# Helix Meets Helix: Reading a Bacterial Protein's Binding Site Through Substitutions

The site poses a chemical problem of mixed character. Its middle is rich in aromatic and greasy side chains, which favor close, water-excluding contact, while acidic, basic and amide groups lie around them. A binder has to cover the greasy part without burying charge carelessly, and still satisfy the polar groups nearby. The target is a bacterial DUF433 domain-containing protein, and the binder is a minibinder of 81 residues. A model computes both the structures and the effect of each substitution on binding; nothing here is measured.

Target sequence: MHNNKILYNGLKIERTDHPHIVRVSGVGGGEPIIMGTRIMVRTIIEQYQMGSSVEEILWDYPNLTSAQVHDALSYYHDHKAEMDAILAQATYEYWQPVILQLGTHHAKTVSQ

Starting binder, the first parent sequence: QKPSKYEEKYLKQAIAKAKLSVEAFENITDEEEKLEKIKDAVEKMPWSPNQGNEFKELVVELAKILIKGLSEEELEKELLQ

On the target, Tyr92, Tyr94, Trp95, Val98, Ile99 and Leu102 form most of the greasy surface. Glu46, Lys80 and Asp84 bring charge. The binder meets them mainly through its first, third and fourth helices. Each variant is compared with the parent sequence of the moment, which changes only when a variant replaces it.

## 1. Ile65 and Leu79

Q: Binder Ile65, in helix 3, rests on target Leu102 and Gly103. Leu79, in helix 4, reaches Trp95, Val98, Ile99 and Leu102. What happens with leucine in place of Ile65 and tyrosine in place of Leu79?

A: The variant ranks far worse, and the parent sequence stays. Neither new side chain is placed with confidence. Tyrosine's larger, partly polar side chain may suit Leu79's greasy surroundings poorly, though the pair does not separate the two effects.

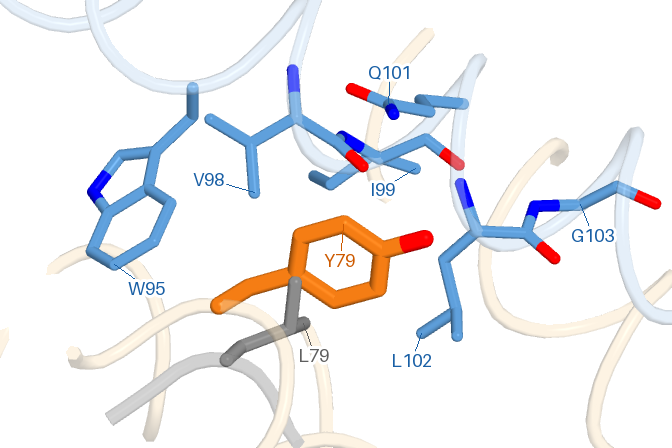
Tyrosine in place of binder Leu79, near target Trp95, Val98, Ile99 and Leu102; the old side chain is gray, the new one orange and the target's residues blue. The close-ups each come from a single predicted structure, whose polar contacts are dashed; the text goes by what most predictions agree on, which may be fewer bonds.

## 2. Glu78 and Leu80

Q: Two neighbors in helix 4 change: methionine in place of Glu78, which lies against target Leu102, and glutamate in place of Leu80, which lies against target Trp95. Does the swap of characters help?

A: It is strongly disfavored by the calculation, so the parent sequence is kept. The model gives no reliable position for either residue. A likely contributor is the new charge at position 80, beside a large aromatic ring, but the substitutions are not tested apart.

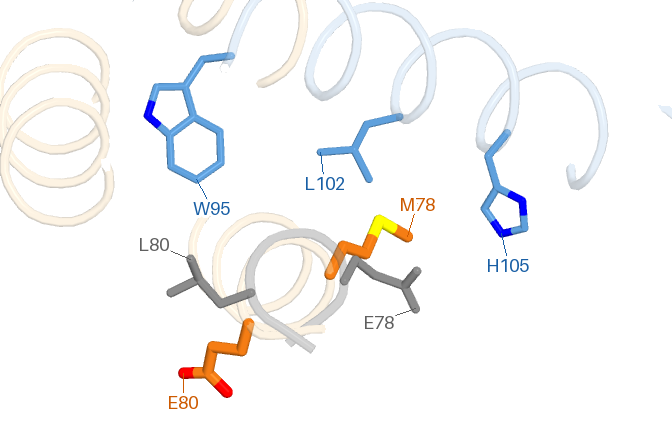
Methionine in place of binder Glu78 and glutamate in place of Leu80, near target Trp95 and Leu102.

## 3. Glu7

Q: Glu7, in helix 1, touches target Thr91, Tyr94 and Trp95, and its backbone hydrogen-bonds to Trp95. What does glutamine in place of Glu7 do?

A: This variant is predicted to bind more tightly and becomes the parent sequence. Gln7 keeps the backbone hydrogen bond and the contacts with Thr91 and Tyr94, but no longer lies against Trp95. Perhaps a neutral amide is easier to bury near aromatic rings than a charged carboxylate.

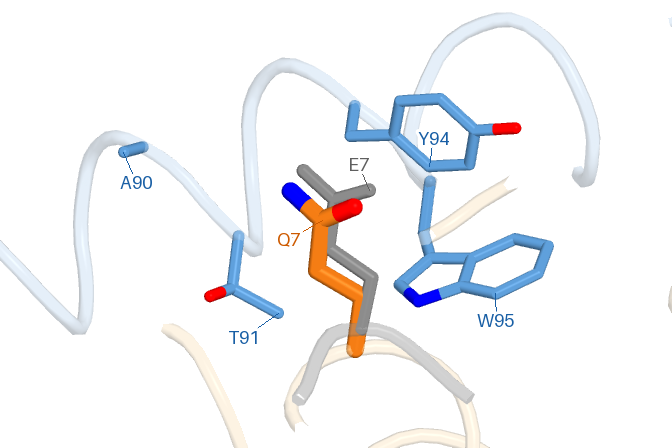
Glutamine in place of binder Glu7, near target Thr91, Tyr94 and Trp95.

## 4. Leu11

Q: One helical turn on, Leu11 sits against target Trp95. Would methionine in place of Leu11, longer and more flexible, use this surface better?

A: The variant ranks worse, and the parent sequence carries on. Met11 holds Trp95 and adds Ile99, yet contacts elsewhere shift: Leu58 loses Gln96, Glu61 loses Leu100, and Leu79 trades Val98 for Trp95. The longer side chain may disturb its neighbors more than its extra contact repays.

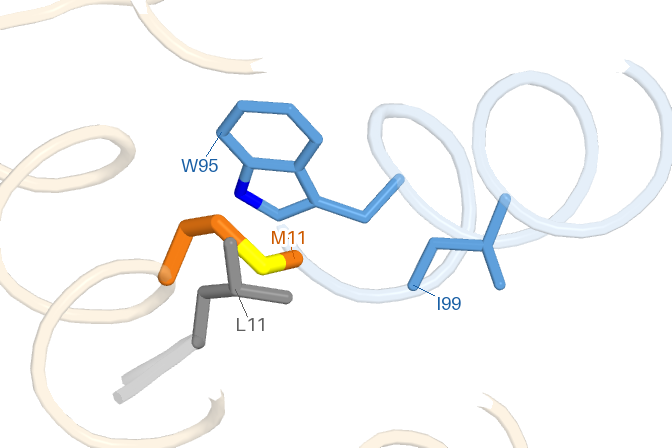
Methionine in place of binder Leu11, near target Trp95 and Ile99.

## 5. Tyr6 and Leu79

Q: Tyr6, in helix 1, covers target Glu46, Met50 and Leu87, while Leu79 covers Val98, Ile99 and Leu102. Can valine in place of Tyr6 and isoleucine in place of Leu79 do the same work?

A: The calculation puts this variant far below the parent sequence, which remains. Confidence in the placement of both residues is lost. Valine is much smaller than tyrosine and may leave part of the surface uncovered; how much the isoleucine matters cannot be told from the pair.

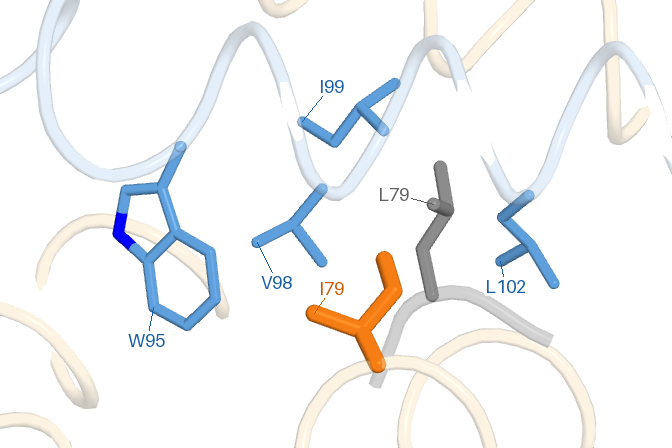
Isoleucine in place of binder Leu79, near target Trp95, Val98, Ile99 and Leu102.

## 6. Glu57

Q: Glu57, in helix 3, both hydrogen-bonds to target Tyr92 and lies against it. With valine in place of Glu57, the hydrogen bond has to go. How much does that matter?

A: Hardly at all: the variant ranks about level with the parent sequence, which is retained. Val57 still rests on Tyr92, while Glu61 loses its contact with Leu100. Greasy contact with the aromatic ring may roughly make up for the missing hydrogen bond.

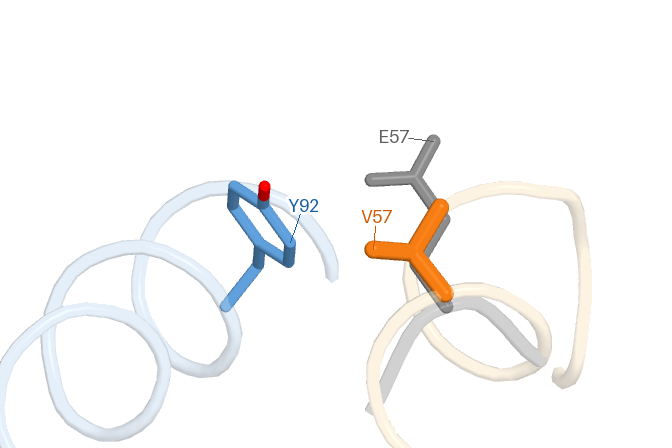
Valine in place of binder Glu57, near target Tyr92.

## 7. Glu8

Q: Glu8, in helix 1, makes only marginal contact with target Trp95. Aspartate in place of Glu8 keeps the negative charge on a shorter side chain. Is so small a change noticed?

A: It is, and severely: the variant is predicted to bind much more weakly, and the parent sequence stands. Asp8 has no dependable placement. Charge is preserved, so charge alone cannot be the reason, and the slight contact with Trp95 does not explain so large a loss.

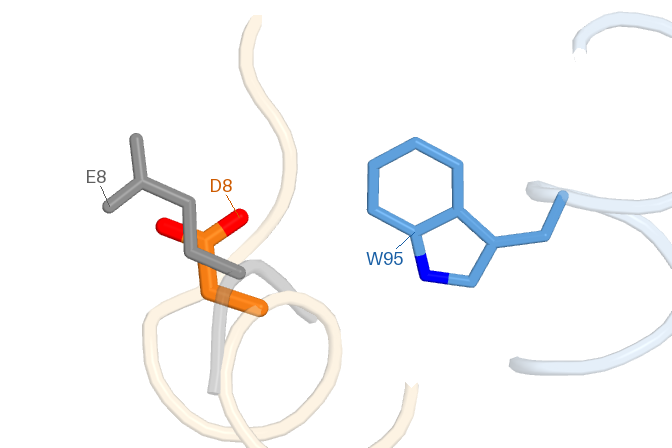
Aspartate in place of binder Glu8, near target Trp95.

## 8. Glu54 and Glu78

Q: The same shortening is now applied twice, with aspartate in place of Glu54, which touches target Ala88 and Tyr92, and aspartate in place of Glu78, which touches Leu102. Do these sites in helices 3 and 4 mind?

A: Together they make little difference, and the parent sequence is not replaced. Asp54 keeps Tyr92 but gives up Ala88; Asp78 keeps Leu102. Contacts in helix 1 rearrange, with Tyr6 leaving Glu46 and Met50 for Thr91. Retained charge and retained main contacts may account for the even result.

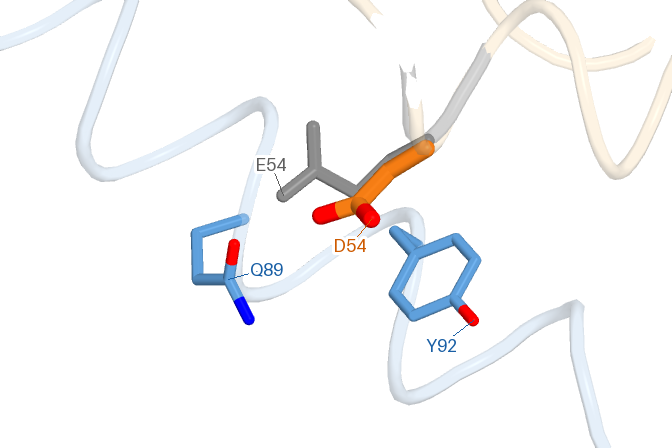
Aspartate in place of binder Glu54, near target Gln89 and Tyr92.

## 9. Glu8 again

Q: Back at Glu8, with its faint contact to target Trp95, isoleucine in place of Glu8 replaces charge with a greasy side chain. Does an aromatic neighbor welcome it?

A: No; the variant ranks far worse, leaving the parent sequence in place. Ile8 is not confidently positioned either. A greasy residue and a shorter acid both fare badly here, and the contacts do not say why.

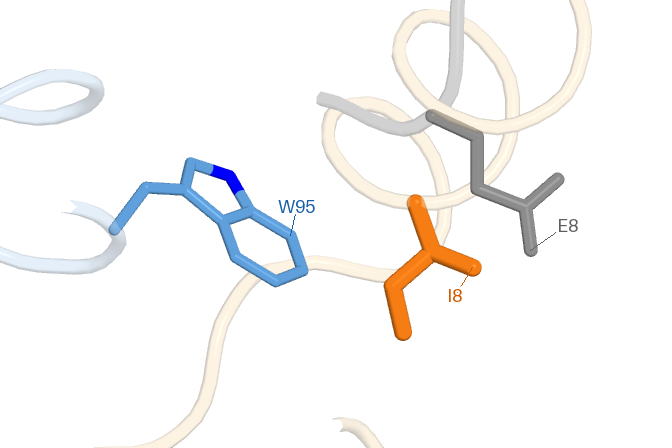
Isoleucine in place of binder Glu8, near target Trp95.

## 10. Asn50

Q: Asn50, in a loop, comes just within reach of target Asp84. Glutamate in place of Asn50 brings a negative charge towards another one. Should that hurt?

A: The variant is favored by the calculation and becomes the parent sequence. Glu50 does lie near Asp84 with the same charge, which by itself should be unfavorable. Target Lys80 is also in the neighborhood and its opposite charge may compensate, but the contacts at this stage do not establish that.

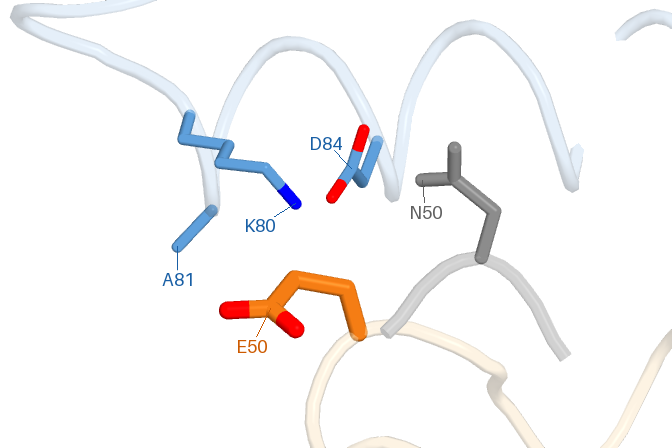
Glutamate in place of binder Asn50, near target Lys80 and Asp84.

## 11. Phe55

Q: Phe55, in helix 3, has no lasting contact with the target. Tyrosine in place of Phe55 adds one hydroxyl to the ring. Can a residue away from the interface matter?

A: Apparently so, since the variant ranks worse and the parent sequence is kept. Tyr55 has no steady target contact either, so the interface offers no explanation. The added polar group may be unwelcome within the binder itself.

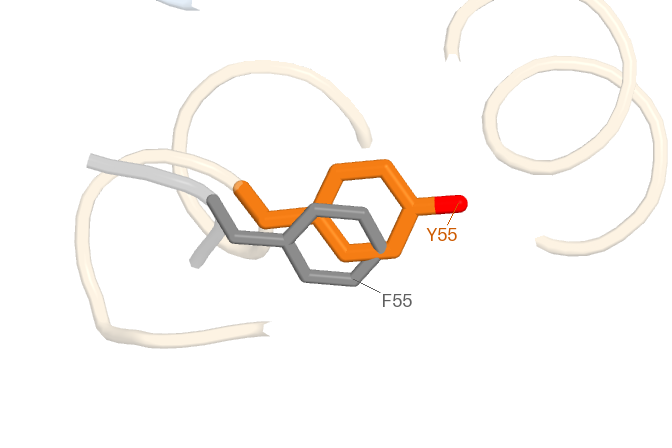
Tyrosine in place of binder Phe55, with no target residue close enough to be drawn.

## 12. Leu11 again

Q: The parent sequence now carries Gln7 and Glu50. Leu11 still sits against target Trp95. Does methionine in place of Leu11 behave differently in this setting?

A: The substitution is again disfavored, and the parent sequence holds. Met11 once more touches both Trp95 and Ile99, and Leu79 gains Trp95. Meanwhile Tyr6 loses Gln49, Glu57 loses Tyr92 and Leu58 loses Gln96. As before, the longer side chain may cost more nearby than it gains.

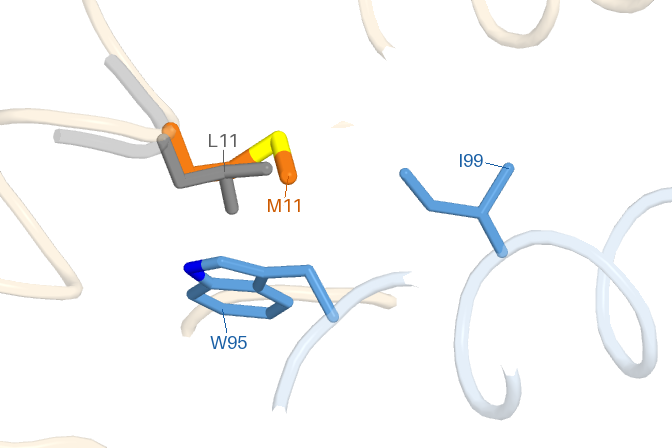
Methionine in place of binder Leu11 in the newer parent sequence, near target Trp95 and Ile99.

## 13. Tyr6 and Leu58

Q: Tyr6 lies over target Glu46, Gln49 and Leu87; Leu58, within helix 3, lies over Tyr92, Trp95 and Gln96. What follows from phenylalanine in place of Tyr6 and proline in place of Leu58?

A: A large predicted loss, so the parent sequence is unchanged. Neither residue keeps a trustworthy position. Proline generally disrupts helices, which makes it a plausible culprit; what removing the hydroxyl at position 6 does alone stays unknown.

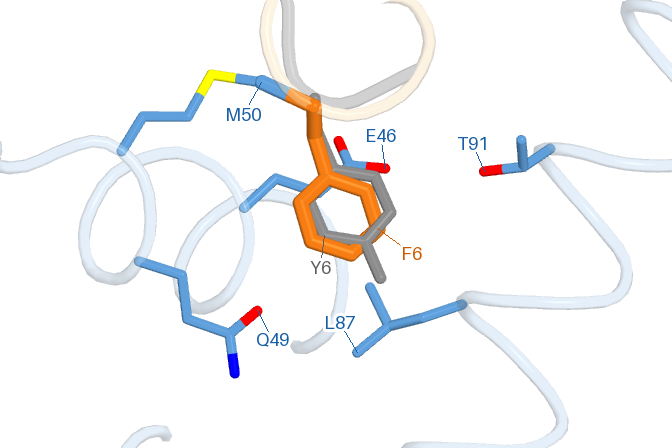
Phenylalanine in place of binder Tyr6, near target Glu46, Gln49, Met50 and Leu87.

## 14. Ser4 and Ile65

Q: Ser4, in the opening loop, hydrogen-bonds to target Glu46, and Ile65 rests on Leu102 and Gly103. Consider threonine in place of Ser4 with leucine in place of Ile65. Do these close relatives change anything?

A: The pair is predicted to bind more tightly and becomes the parent sequence. Thr4 keeps the hydrogen bond to Glu46. Leu65 keeps Leu102 but not Gly103, Leu70 gains Leu102, and Glu61 loses Leu100. Both substitutions preserve the local chemistry, which may be why they are accepted; neither can be credited alone.

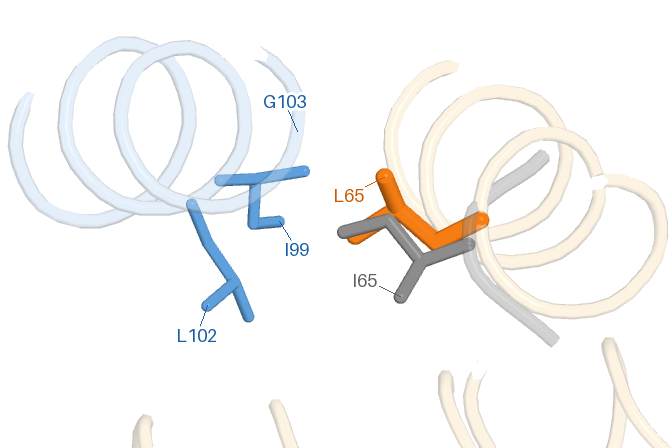
Leucine in place of binder Ile65, near target Ile99, Leu102 and Gly103.

## 15. Glu8 and Phe55

Q: Lysine in place of Glu8 reverses the charge at a residue that only grazes target Trp95. Tyrosine in place of Phe55 comes with it, at a site without steady target contact. How does the pair fare?

A: It ranks far worse, and the parent sequence stays. Lys8 still only grazes Trp95 and Tyr55 touches nothing steadily, but Thr4 loses its hydrogen bond to Glu46 and Leu79 loses Ile99. Charge reversal may contribute, though the pair leaves that unproven.

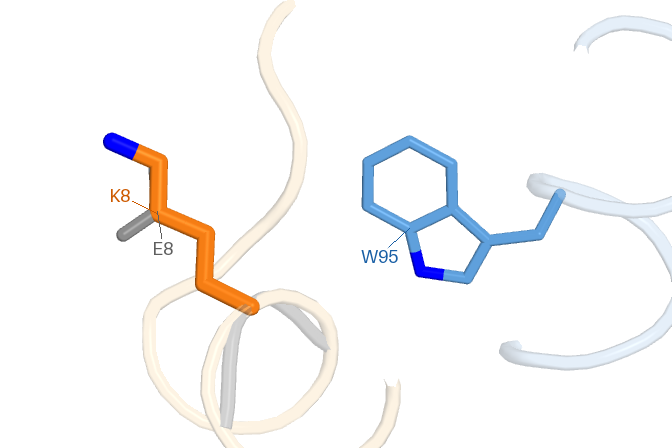
Lysine in place of binder Glu8, near target Trp95.

## 16. Lys5 and Tyr10

Q: In helix 1, Lys5 lies against target Met50 and Tyr10 against Thr91. Glutamate in place of Lys5 flips a charge, and valine in place of Tyr10 removes a ring. Is either contact lost?

A: Neither is, and the variant ranks better, becoming the parent sequence. Glu5 still touches Met50 and Val10 still touches Thr91. Because the contacts stay the same, they do not explain the gain, nor show which substitution supplies it.

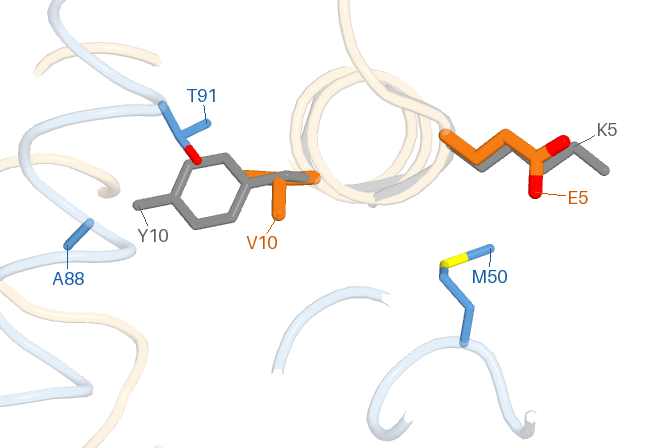
Valine in place of binder Tyr10 and glutamate in place of Lys5, near target Met50, Ala88 and Thr91.

## 17. Lys68

Q: Lys68, near the end of helix 3, offers a backbone hydrogen bond to target His106. What does tryptophan in place of Lys68, with its broad ring system, bring?

A: Next to no change, so the parent sequence remains. Trp68 rests on Gly103, but the backbone hydrogen bond to His106 disappears. The new greasy contact may simply offset the lost polar one.

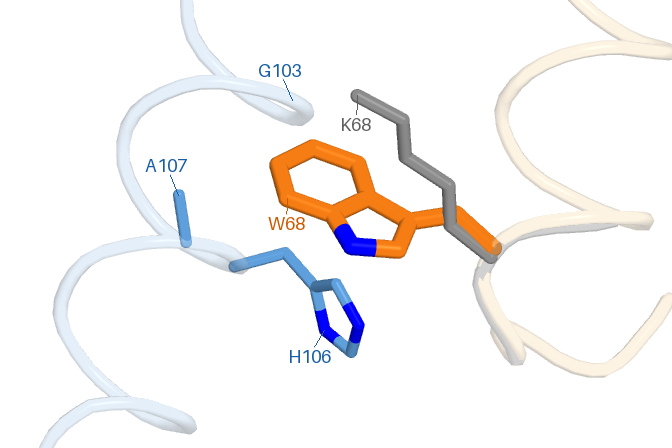
Tryptophan in place of binder Lys68, near target Gly103 and His106.

## 18. Ser71 and Lys77

Q: Neither Ser71, in a loop, nor Lys77, in helix 4, holds a steady contact with the target. Threonine in place of Ser71 and arginine in place of Lys77 are both conservative. Does the calculation respond?

A: The variant comes out about equal, and the parent sequence is kept. Thr71 and Arg77 remain without steady target contacts. Similar chemistry away from the interface probably gives little to gain or lose.

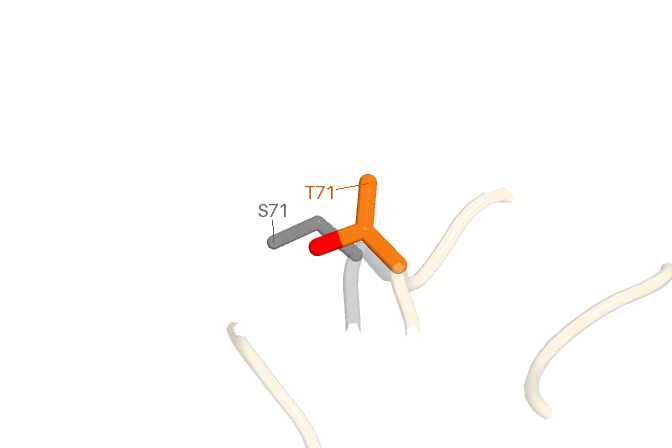
Threonine in place of binder Ser71, with no target residue close enough to be drawn.

## 19. Leu11 and Glu54

Q: Leu11 still covers target Trp95, and Glu54 touches Ala88 and Tyr92. Take valine in place of Leu11 and asparagine in place of Glu54. Could a smaller greasy residue and a neutral amide serve better?

A: The variant is predicted to bind much more weakly, and the parent sequence stands. Val11 keeps Trp95, and Asn54 even gains Gln89, including a hydrogen bond. Yet Thr4 loses Glu46 and Leu79 loses Val98. Valine's smaller size may fill the space less well, but the pair hides each share.

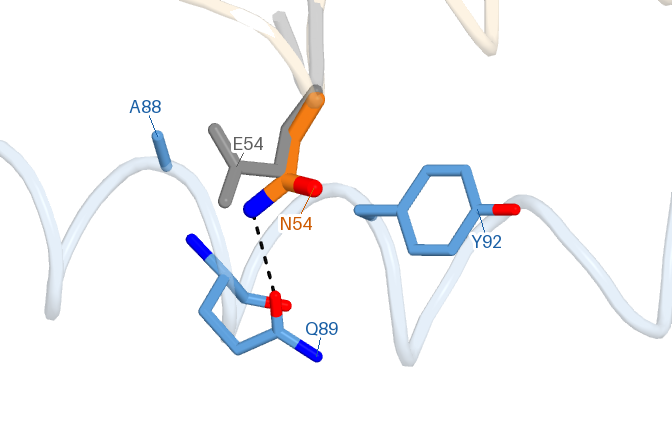
Asparagine in place of binder Glu54, near target Ala88, Gln89 and Tyr92.

## The best design

The overall best is the variant with Glu5 and Val10, which also carries Thr4, Gln7, Glu50 and Leu65. It ranks far better than the starting binder. In its modelled complex, Glu50 forms a salt bridge with target Lys80 while remaining close to Asp84.

Best binder sequence: QKPTEYQEKVLKQAIAKAKLSVEAFENITDEEEKLEKIKDAVEKMPWSPEQGNEFKELVVELAKLLIKGLSEEELEKELLQ

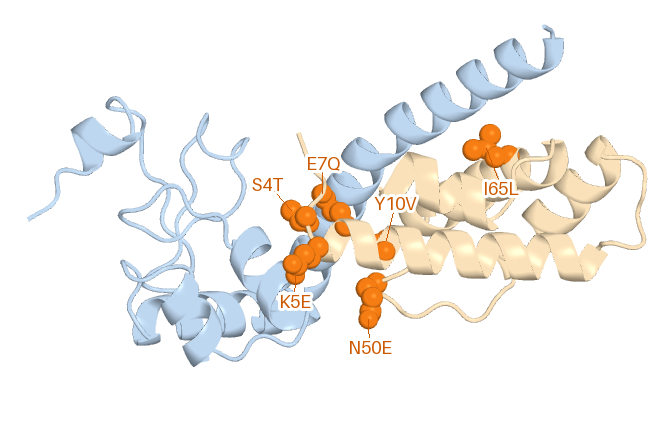
The whole complex, with the target pale blue, the binder pale orange, and the side chains that differ from the start shown as orange spheres.

## What this target wants from a binder

The predictions favor a greasy core built from leucines. Leu11 and Leu80 meet target Trp95, Leu58 meets Tyr92, Leu62 meets Ile99, Leu65 meets Leu102, and Leu79 spans Trp95 to Leu102. At position 11, methionine is disfavored on its own both times; the failures at 58, 79 and 80 come in pairs, so they counsel caution rather than prove a rule. Tyr6 covers the area around Glu46 and Leu87, and its replacements also fail only in company.

Around that core, polar groups need matching. Thr4 answers Glu46, neutral Gln7 is favored over glutamate beside the aromatics, and Glu50 can pair with Lys80. Glu5 and Val10 are favored together. Glu8 is best left alone: aspartate and isoleucine each cost a great deal, for reasons the contacts do not reveal. Phe55 also merits keeping, despite its distance from the target.

Positions 57 and 68 tolerate the changes tried, as do 54 and 78 when shortened together to aspartate. What the predictions advise against is proline within a contacting helix, charge set against Trp95, and the assumption that an extra contact always means a better binder.